The target is an HpcH/HpaI aldolase/citrate lyase family protein from Nocardiaceae.

Target sequence: MAVAPRDARSWLLVPGTRTHDLDDTIRRCGPDAVVLDLEDGVAPEDRARARDEVHAWASRGGRAWIRVNAATTADWSVDLEFAARCPGILGVVLAKAESAAQVDATAAALGDFGGGLIALIESATGILEAVSIARSNSLTRLAFGSGDFRHDTAATDDSATVMGARAHLVLASRSAGLPAPIDGPSLAPDVSGLRDYCRRSLTTGLGGMLCVKPDHVRTINTEFAPSPEQVRGARNLLEHRSGSIDGSYLPRLRAAEAVLERARTYRIDPADEAPVSMSR

Starting minibinder sequence: SRLLRLAREFSEDDDEEVSELGREFLDFLRSGPSGSSSDRRKFAILFMAFYAAVLDASRSSSDPDDAARYARRARALSDSFPEDFAETFRDS

This is the structural model for those sequences.
Amino acid sequence: MAVAPRDARSWLLVPGTRTHDLDDTIRRCGPDAVVLDLEDGVAPEDRARARDEVHAWASRGGRAWIRVNAATTADWSVDLEFAARCPGILGVVLAKAESAAQVDATAAALGDFGGGLIALIESATGILEAVSIARSNSLTRLAFGSGDFRHDTAATDDSATVMGARAHLVLASRSAGLPAPIDGPSLAPDVSGLRDYCRRSLTTGLGGMLCVKPDHVRTINTEFAPSPEQVRGARNLLEHRSGSIDGSYLPRLRAAEAVLERARTYRIDPADEAPVSMSR
Amino acid sequence: SRLLRLAREFSEDDDEEVSELGREFLDFLRSGPSGSSSDRRKFAILFMAFYAAVLDASRSSSDPDDAARYARRARALSDSFPEDFAETFRDS
């Protein structure tokens, strides 16, 4: 069973012009979601060909999201007409979202599309408008475009400005009843750096990550899921509950239940692993 | 409606693209659009083209007073869209 968009951890971004070995890539790395790019990953003169390539792939049974061009561009309406008619399109990622009007107009232009809509927020303006964007009735999730955001603000990735933007997106998402937002891709050169990046994202309150490198997918899926230790701990707490002991006991029980629900969502079954003693 | 008033204001704007797109949106609004999926889609597309032209004018104008005016109007367009879209198609 595919992971639902609200729960999807890894979001593999692939140029719409590069679909020929995509099925093998998906089978090998197992992304929770695929985003076929018609925006910054495709030169403007290649976008008509990208739509043709995506259509051919989707017609063969492919299933993916499409990143469409910003609402203020000529390609926006062309991309949306394409997305609404193309088989197998699960939803749209609106690039460079900067207002609720852009999100609402995108939903209206999609008509009876029935797929999801993600607002990709990647500018200072978009961050400042994120609460109003999040209130759109049409949204599945928010996503952070960290690269474009750093360019727009001239800030470094470890700055208070960029971390503040992530935190604000978490608050905007939760205040509107949306799931945790999707982080931008890591530029880390190795697995250790990628794990650190994922942990920082998760502890800030984000629930998934865009990636451009297929080799990042398994690490993202692992880091945004409960660890086997967390699952065992949650199971132990629920199996040995003794009622309310203090004011923190009931919240801890609810947190443990949430861990087990996420484990079921991601098909993490402790019975497939060697038993580990919990008591000492 | 506020979008109708803004489209009328810009239909004779000095900026050629703004006036052309403002007129096109105004003509659409005055045509009495139905609640059809096609008309809802056309509303959104024409609105965004007009809005984008006003935004571009705010960023490209060499006169600071003109740039500020276009920026304020782009904000007004953006703020007006949800209510006016809903109201145009309320009984559809």
């Amino acid at each position: 069973m595919a992971v639902a968009p609200r729960d999807a951890r890894s979001w593999l971004l692939v140029p719409g012009t590069r679909t020929h070995d995509l099925d093998d890539t998906i089978r090998r790395c197992g992304p929770d979601a695929v985003v076929l790019d018609l925006e910054d990953g495709v030169a403007p003169e290649d976008r008509a060909r990208a739509r043709d390539e995506v259509h051919a792939w989707a017609s063969r049974g492919g299933r993916a999201w499409i990143r469409v061009n910003a609402a203020t561009t000529a390609d926006w309406s062309v991309d949306l007409e394409f997305a609404a008619r193309c088989p197998g399109i699960l939803g749209v990622v609106l690039a460079k979202a900067e207002s609720a009007a852009q999100v609402d107009a995108t939903a209206a232009a999609l008509g009876d599309f029935g797929g999801g809509l993600i607002a990709l927020i990647e500018s200072a303006t978009g961050i400042l408008e994120a609460v109003s964007i999040a209130r759109s009735n049409s949204l599945t999730r928010l996503a952070f475009g960290s690269g474009d955001f750093r360019h727009d603000t001239a800030a470094t990735d470890d700055s208070a400005t960029v971390m503040g933007a992530r935190a604000h997106l978490v608050l905007a998402s939760r205040s509107a009843g949306l799931p945790a937002p999707i982080d931008g891709p890591s530029l880390a050169p190795d697995v250790s750096g990628l794990r650190d990046y994922c942990r920082r994202s998760l502890t800030t309150g984000l629930g998934g990550m865009l990636c451009v490198k297929p080799d990042h997918v398994r690490t993202i899926n692992t880091e945004f899921a409960p660890s086997p230790e967390q699952v065992r701990g949650a199971r132990n707490l629920l199996e040995h509950r003794s009622g309310s002991i203090d004011g923190s006991y009931l919240p801890r029980l609810r947190a443990a239940e949430a861990v087990l629900e996420r484990a079921r969502t991601y098909r993490i079954d402790p019975a497939d692993e060697a038993p580990v003693s919990m008591s000492r | 409606s506020r979008l109708l008033r803004l489209a009328r204001e810009f239909s004779e704007d000095d900026d050629e693209e703004v006036s052309e797109l403002g007129r096109e949106f105004l003509d659409f609004l005055r045509s009495g659009p139905s609640g059809s999926s096609s008309d809802r889609r056309k509303f959104a597309i024409l609105f965004m083209a007009f809005y984008a032209a006003v935004l571009d004018a705010s960023r490209s104008s060499s006169d600071p007073d003109d740039a500020a005016r276009y920026a304020r109007r782009a904000r007004a367009l953006s703020d007006s869209f949800p209510e006016d879209f809903a109201e145009t198609f309320r009984d559809s």

All structures and effects on binding described here are computed, and none has been tested experimentally.

## Candidate 1: position 51

With binder tyrosine 51 swapped to lysine, predicted recognition of the target is far poorer than in the starting design. Tyr51, on helix 3, only grazes target Ser99 and Gln102. The variant cannot be placed reliably on the target, and such light contacts do not explain so large a loss.

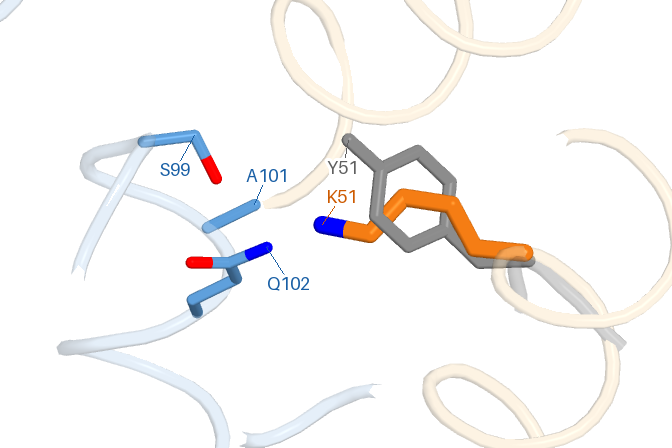
Binder tyrosine 51 (gray, old) to lysine (orange, new), laid onto the earlier pose beside target Ser99, Ala101 and Gln102 (blue). Only one of the repeated predictions is pictured each time, with dashes for its possible hydrogen bonds; only those that persist from model to model count as bonds in the text.

## Candidate 2: positions 41, 44 and 47

Should we swap binder arginine 41 to lysine, alanine 44 to valine and phenylalanine 47 to tyrosine, recognition is expected to deteriorate sharply. Beforehand, on helix 3, Arg41 hydrogen-bonds to the backbone of target Ala109, Ala44 nestles against target Ala105, Ala108 and Ala109, and Phe47 brushes target Ala101. Afterward, no dependable binding mode emerges. Branched valine may crowd that alanine patch, but the three effects cannot be separated.

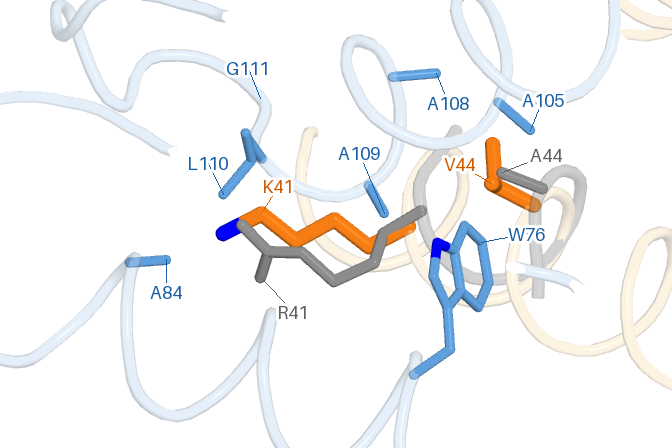
Binder alanine 44 to valine and arginine 41 to lysine, with target Ala105, Ala108 and Ala109.

## Candidate 3: positions 45 and 90

For binder isoleucine 45 to valine with arginine 90 to proline, computed affinity improves, and this becomes the running best. Ile45 on helix 3 rests against target Ser77, whereas the shorter valine just skims target Trp76 and Ser77. Loop position 90 makes no lasting contact either way. Binder Arg40 gains a salt bridge to target Asp112, which may explain the benefit, though neither swap can be credited alone.

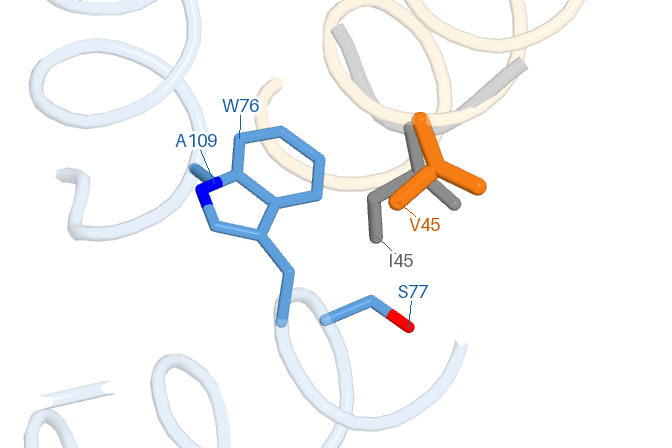
Binder isoleucine 45 to valine, with target Trp76, Ser77 and Ala109.

## Candidate 4: positions 40, 44 and 47

In the variant taking binder arginine 40 to phenylalanine, alanine 44 to glutamine and phenylalanine 47 to leucine, modeled recognition is much poorer. In the running best, Arg40 pairs with target Asp112, Ala44 meets the target's alanine patch, and Phe47 lies against target Ala101. The variant's placement is uncertain, so crowding by glutamine is only one possible cause.

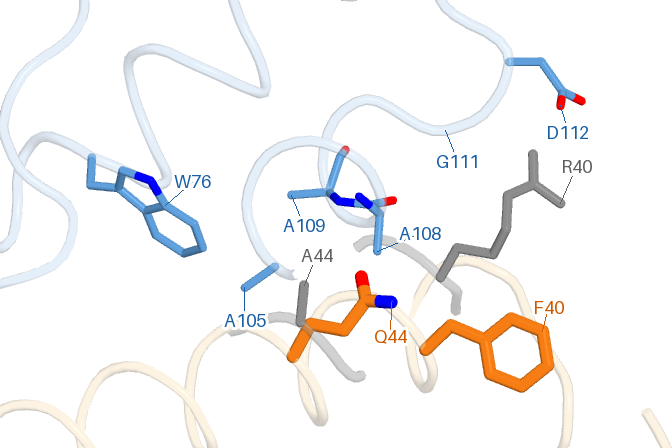
Binder alanine 44 to glutamine and arginine 40 to phenylalanine, with target Ala105, Ala108, Ala109 and Asp112.

## Candidate 5: position 81

If we swap binder phenylalanine 81 to leucine, recognition is predicted to deteriorate severely. Phe81, on helix 4, spreads across target Asp104, Ala105 and Ala108, while the leucine variant finds no convincing position. Both residues are hydrophobic, which suggests that the ring's broad, flat shape matters.

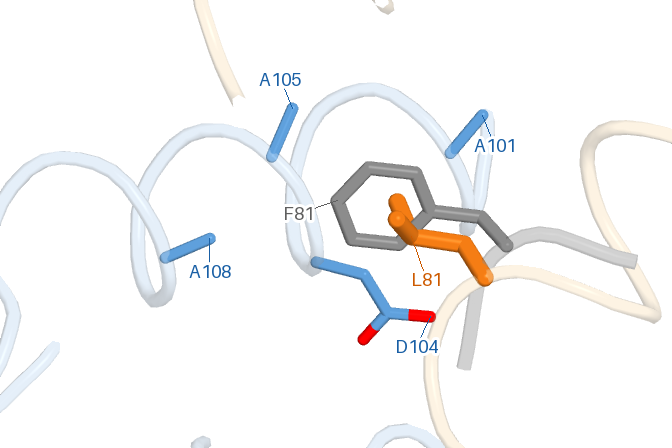
Binder phenylalanine 81 to leucine, with target Asp104, Ala105 and Ala108.

## Candidate 6: positions 4, 15 and 40

For binder leucine 4 to lysine, aspartate 15 to asparagine and arginine 40 to lysine, predicted affinity improves on the running best, and all three carry forward. Position 4 on helix 1 and position 15 in a loop have no persistent target contact before or after, and Lys40 keeps the salt bridge to target Asp112. These contacts leave the gain unexplained.

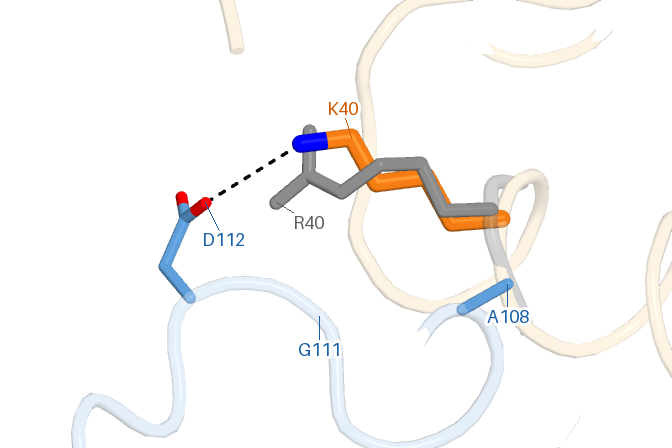
Binder arginine 40 to lysine, with target Ala108, Gly111 and Asp112.

## Candidate 7: positions 41, 44 and 45

With binder arginine 41 swapped to phenylalanine, alanine 44 to tryptophan and valine 45 to tyrosine, computed recognition is far poorer. Beforehand, Arg41 leans on target Glu81 and Ala109, Ala44 fits against the alanine patch, and Val45 skims target Trp76 and Ser77. Three bulky rings plausibly hold helix 3 away from the target, although there is no trustworthy model of the complex to show it.

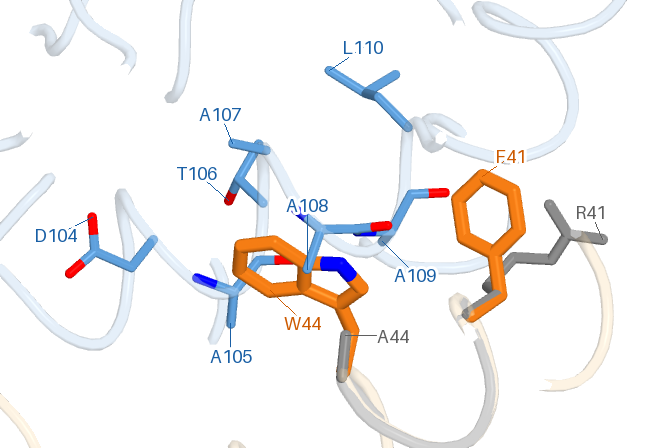
Binder alanine 44 to tryptophan and arginine 41 to phenylalanine, laid onto the earlier pose beside target Ala105, Ala108 and Ala109.

## Candidate 8: position 81 again

Should binder phenylalanine 81 to leucine be repeated in the present running best, recognition is again expected to fall steeply. This time the complex can be read: Leu81 still contacts target Asp104 and Ala105 but misses target Ala108. That supports the idea that leucine covers too little of this surface.

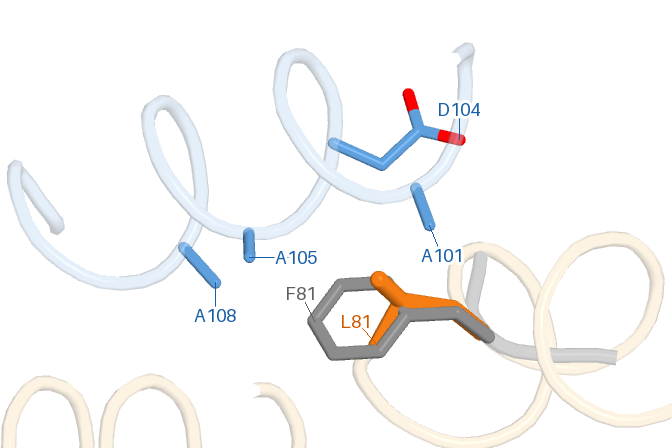
Binder phenylalanine 81 to leucine, with target Ala101, Asp104, Ala105 and Ala108.

## Candidate 9: positions 78, 81 and 85

For binder serine 78 to asparagine, phenylalanine 81 to alanine and phenylalanine 85 to arginine, modeled affinity drops far below the running best. On the unchanged helix 4, Ser78 hydrogen-bonds to the backbone of target Ala101, Phe81 covers target Asp104, Ala105 and Ala108, and Phe85 meets that same Ala108. The variant has no reliable placement. Losing the Phe81 ring probably contributes, given the leucine results, but the other swaps may also hurt.

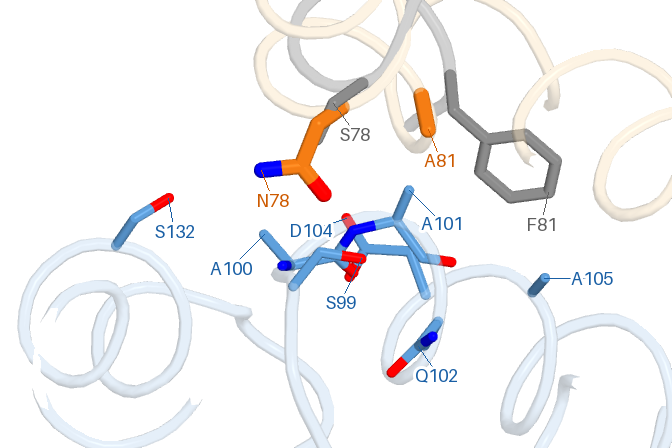
Binder serine 78 to asparagine and phenylalanine 81 to alanine, laid onto the earlier pose beside target Ala101, Asp104 and Ala105.

## Candidate 10: positions 40 and 75

In the variant taking binder lysine 40 to methionine and arginine 75 to glutamate, predicted recognition is essentially intact, and the running best stays. Met40 gives up the salt bridge to target Asp112 and merely brushes target Ala108 and Gly111. On helix 4, Glu75 loses the faint contact that arginine makes with target Glu129. Neither positive charge appears essential here.

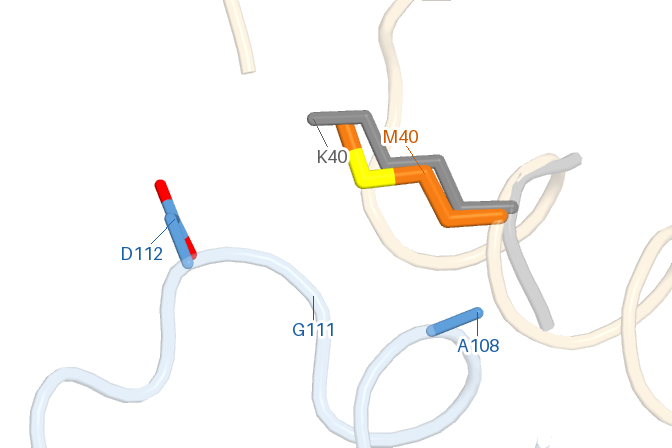
Binder lysine 40 to methionine, with target Ala108, Gly111 and Asp112.

## Candidate 11: positions 40, 41 and 51

If we swap binder lysine 40 to tyrosine, arginine 41 to tyrosine and tyrosine 51 to alanine, recognition is predicted to deteriorate greatly. In the running best, Lys40 pairs with target Asp112, Arg41 lies along target Glu81 and Ala109, and Tyr51 now hydrogen-bonds to target Ser99 and rests on target Ala101. The new complex is too uncertain to interpret. Since position 40 tolerates methionine, I suspect the other two swaps more, though tyrosine there could also interfere.

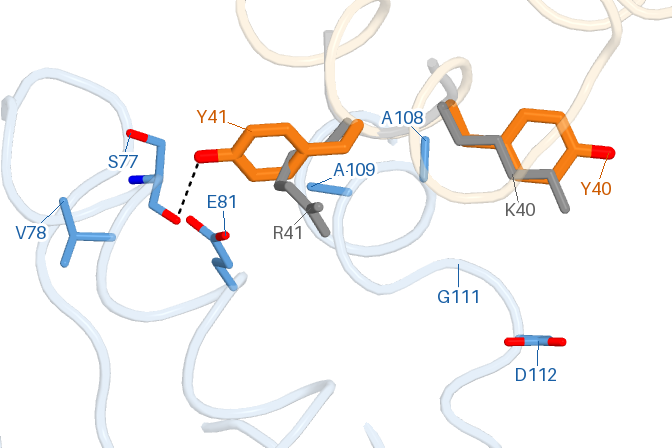
Binder arginine 41 to tyrosine and lysine 40 to tyrosine, with target Glu81, Ala109 and Asp112.

## Candidate 12: position 44

For binder alanine 44 to proline, computed affinity shows a large decline from the running best. Pro44 still meets target Ala105, Ala108 and Ala109, but binder Lys40 loses its salt bridge to target Asp112, and binder Arg41 its packing against target Ala109. Proline lacks the backbone amide hydrogen that a helix uses, so it may distort the preceding turn, where both residues sit.

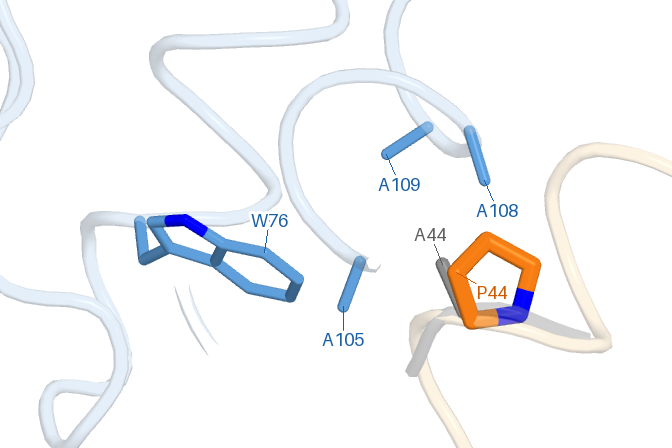
Binder alanine 44 to proline, with target Ala105, Ala108 and Ala109.

## Candidate 13: position 52

With binder alanine 52 swapped to glutamate, modeled recognition is better, and this becomes the running best. Ala52 on helix 3 has no consistent target contact at this stage, whereas Glu52 hydrogen-bonds to target Gln102. The longer side chain probably helps by bringing an acceptor within reach of the glutamine amide.

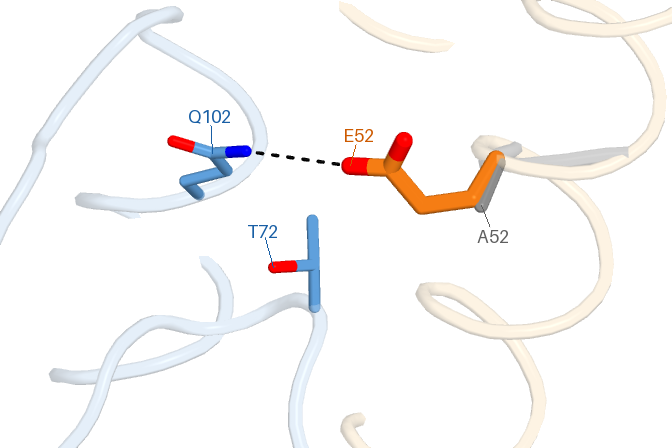
Binder alanine 52 to glutamate, with target Thr72 and Gln102.

## Candidate 14: position 5

Should we swap binder arginine 5 to glutamate, recognition is expected to continue about unaltered, and the swap is not kept. Neither side chain engages the target steadily from helix 1, which is probably why reversing the charge matters little.

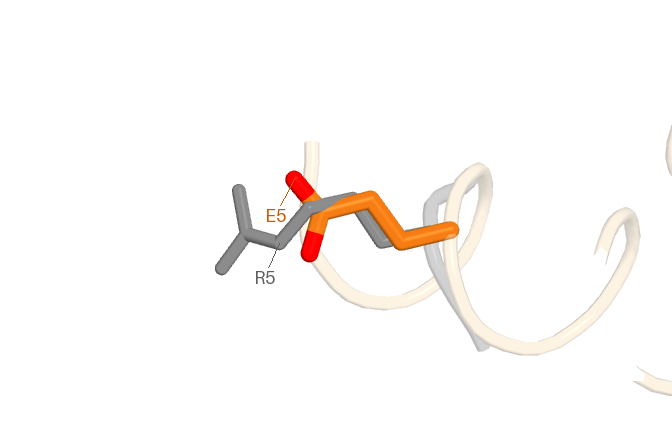
Binder arginine 5 to glutamate, with no target residue near enough to draw.

## Candidate 15: positions 11 and 54

For binder serine 11 to alanine with valine 54 to alanine, predicted affinity falls far below the running best. Neither position, on helices 1 and 3 respectively, holds a target contact before or after. Yet binder Arg41 trades its salt bridge with target Glu81 for a hydrogen bond to the backbone of target Ala109, and binder Phe47 and Ser78 lose their contacts with target Ala101. Altered packing within the binder may be shifting the interface, though either swap could be responsible.

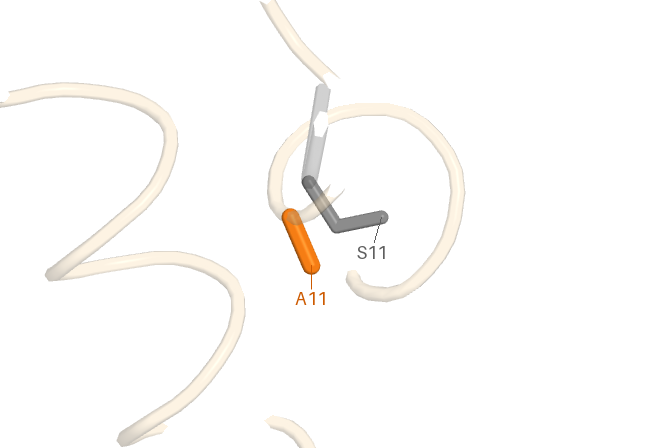
Binder serine 11 to alanine, with no target residue near enough to draw.

## The overall best

Candidate 13 is the overall best, predicted to be far better than the start. It carries leucine 4 to lysine, aspartate 15 to asparagine, arginine 40 to lysine, isoleucine 45 to valine, alanine 52 to glutamate and arginine 90 to proline.

Final sequence: SRLKRLAREFSEDDNEEVSELGREFLDFLRSGPSGSSSDKRKFAVLFMAFYEAVLDASRSSSDPDDAARYARRARALSDSFPEDFAETFPDS

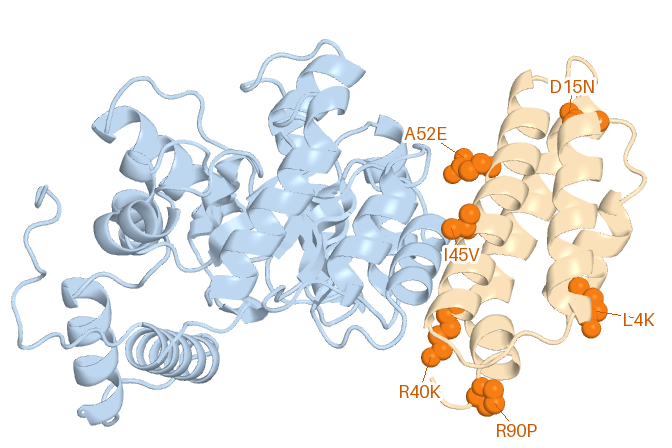
The final complex, with the target pale blue, the binder pale orange and side chains that differ from the start as orange spheres.

## What this target wants

The predictions favor binder helices 3 and 4 fitted closely against the target's alanine-rich helix, from Ala101 to Ala109. Single swaps argue for a broad aromatic ring at binder position 81, tyrosine over lysine at 51, helix-friendly alanine at 44, and an acceptor such as glutamate at 52 to reach target Gln102.

Other contacts appear in the model but are never tested alone. Binder Phe47 and Phe85 extend the nonpolar face, and binder Met48 lies against target Ala71, Trp76 and Gln102. Binder Ser78 bonds to the target backbone, while binder Lys40, Arg41 and Arg75 pair with target Asp112, Glu81 and Glu129, respectively, although the charges at 40 and 75 seem dispensable.

The predictions disfavor shrinking binder Phe81, replacing Tyr51 and putting proline at 44. Larger residues at 44 also look risky, though they appear only alongside other swaps. Even away from the interface, it seems safer to avoid trimming binder Ser11 and Val54 together.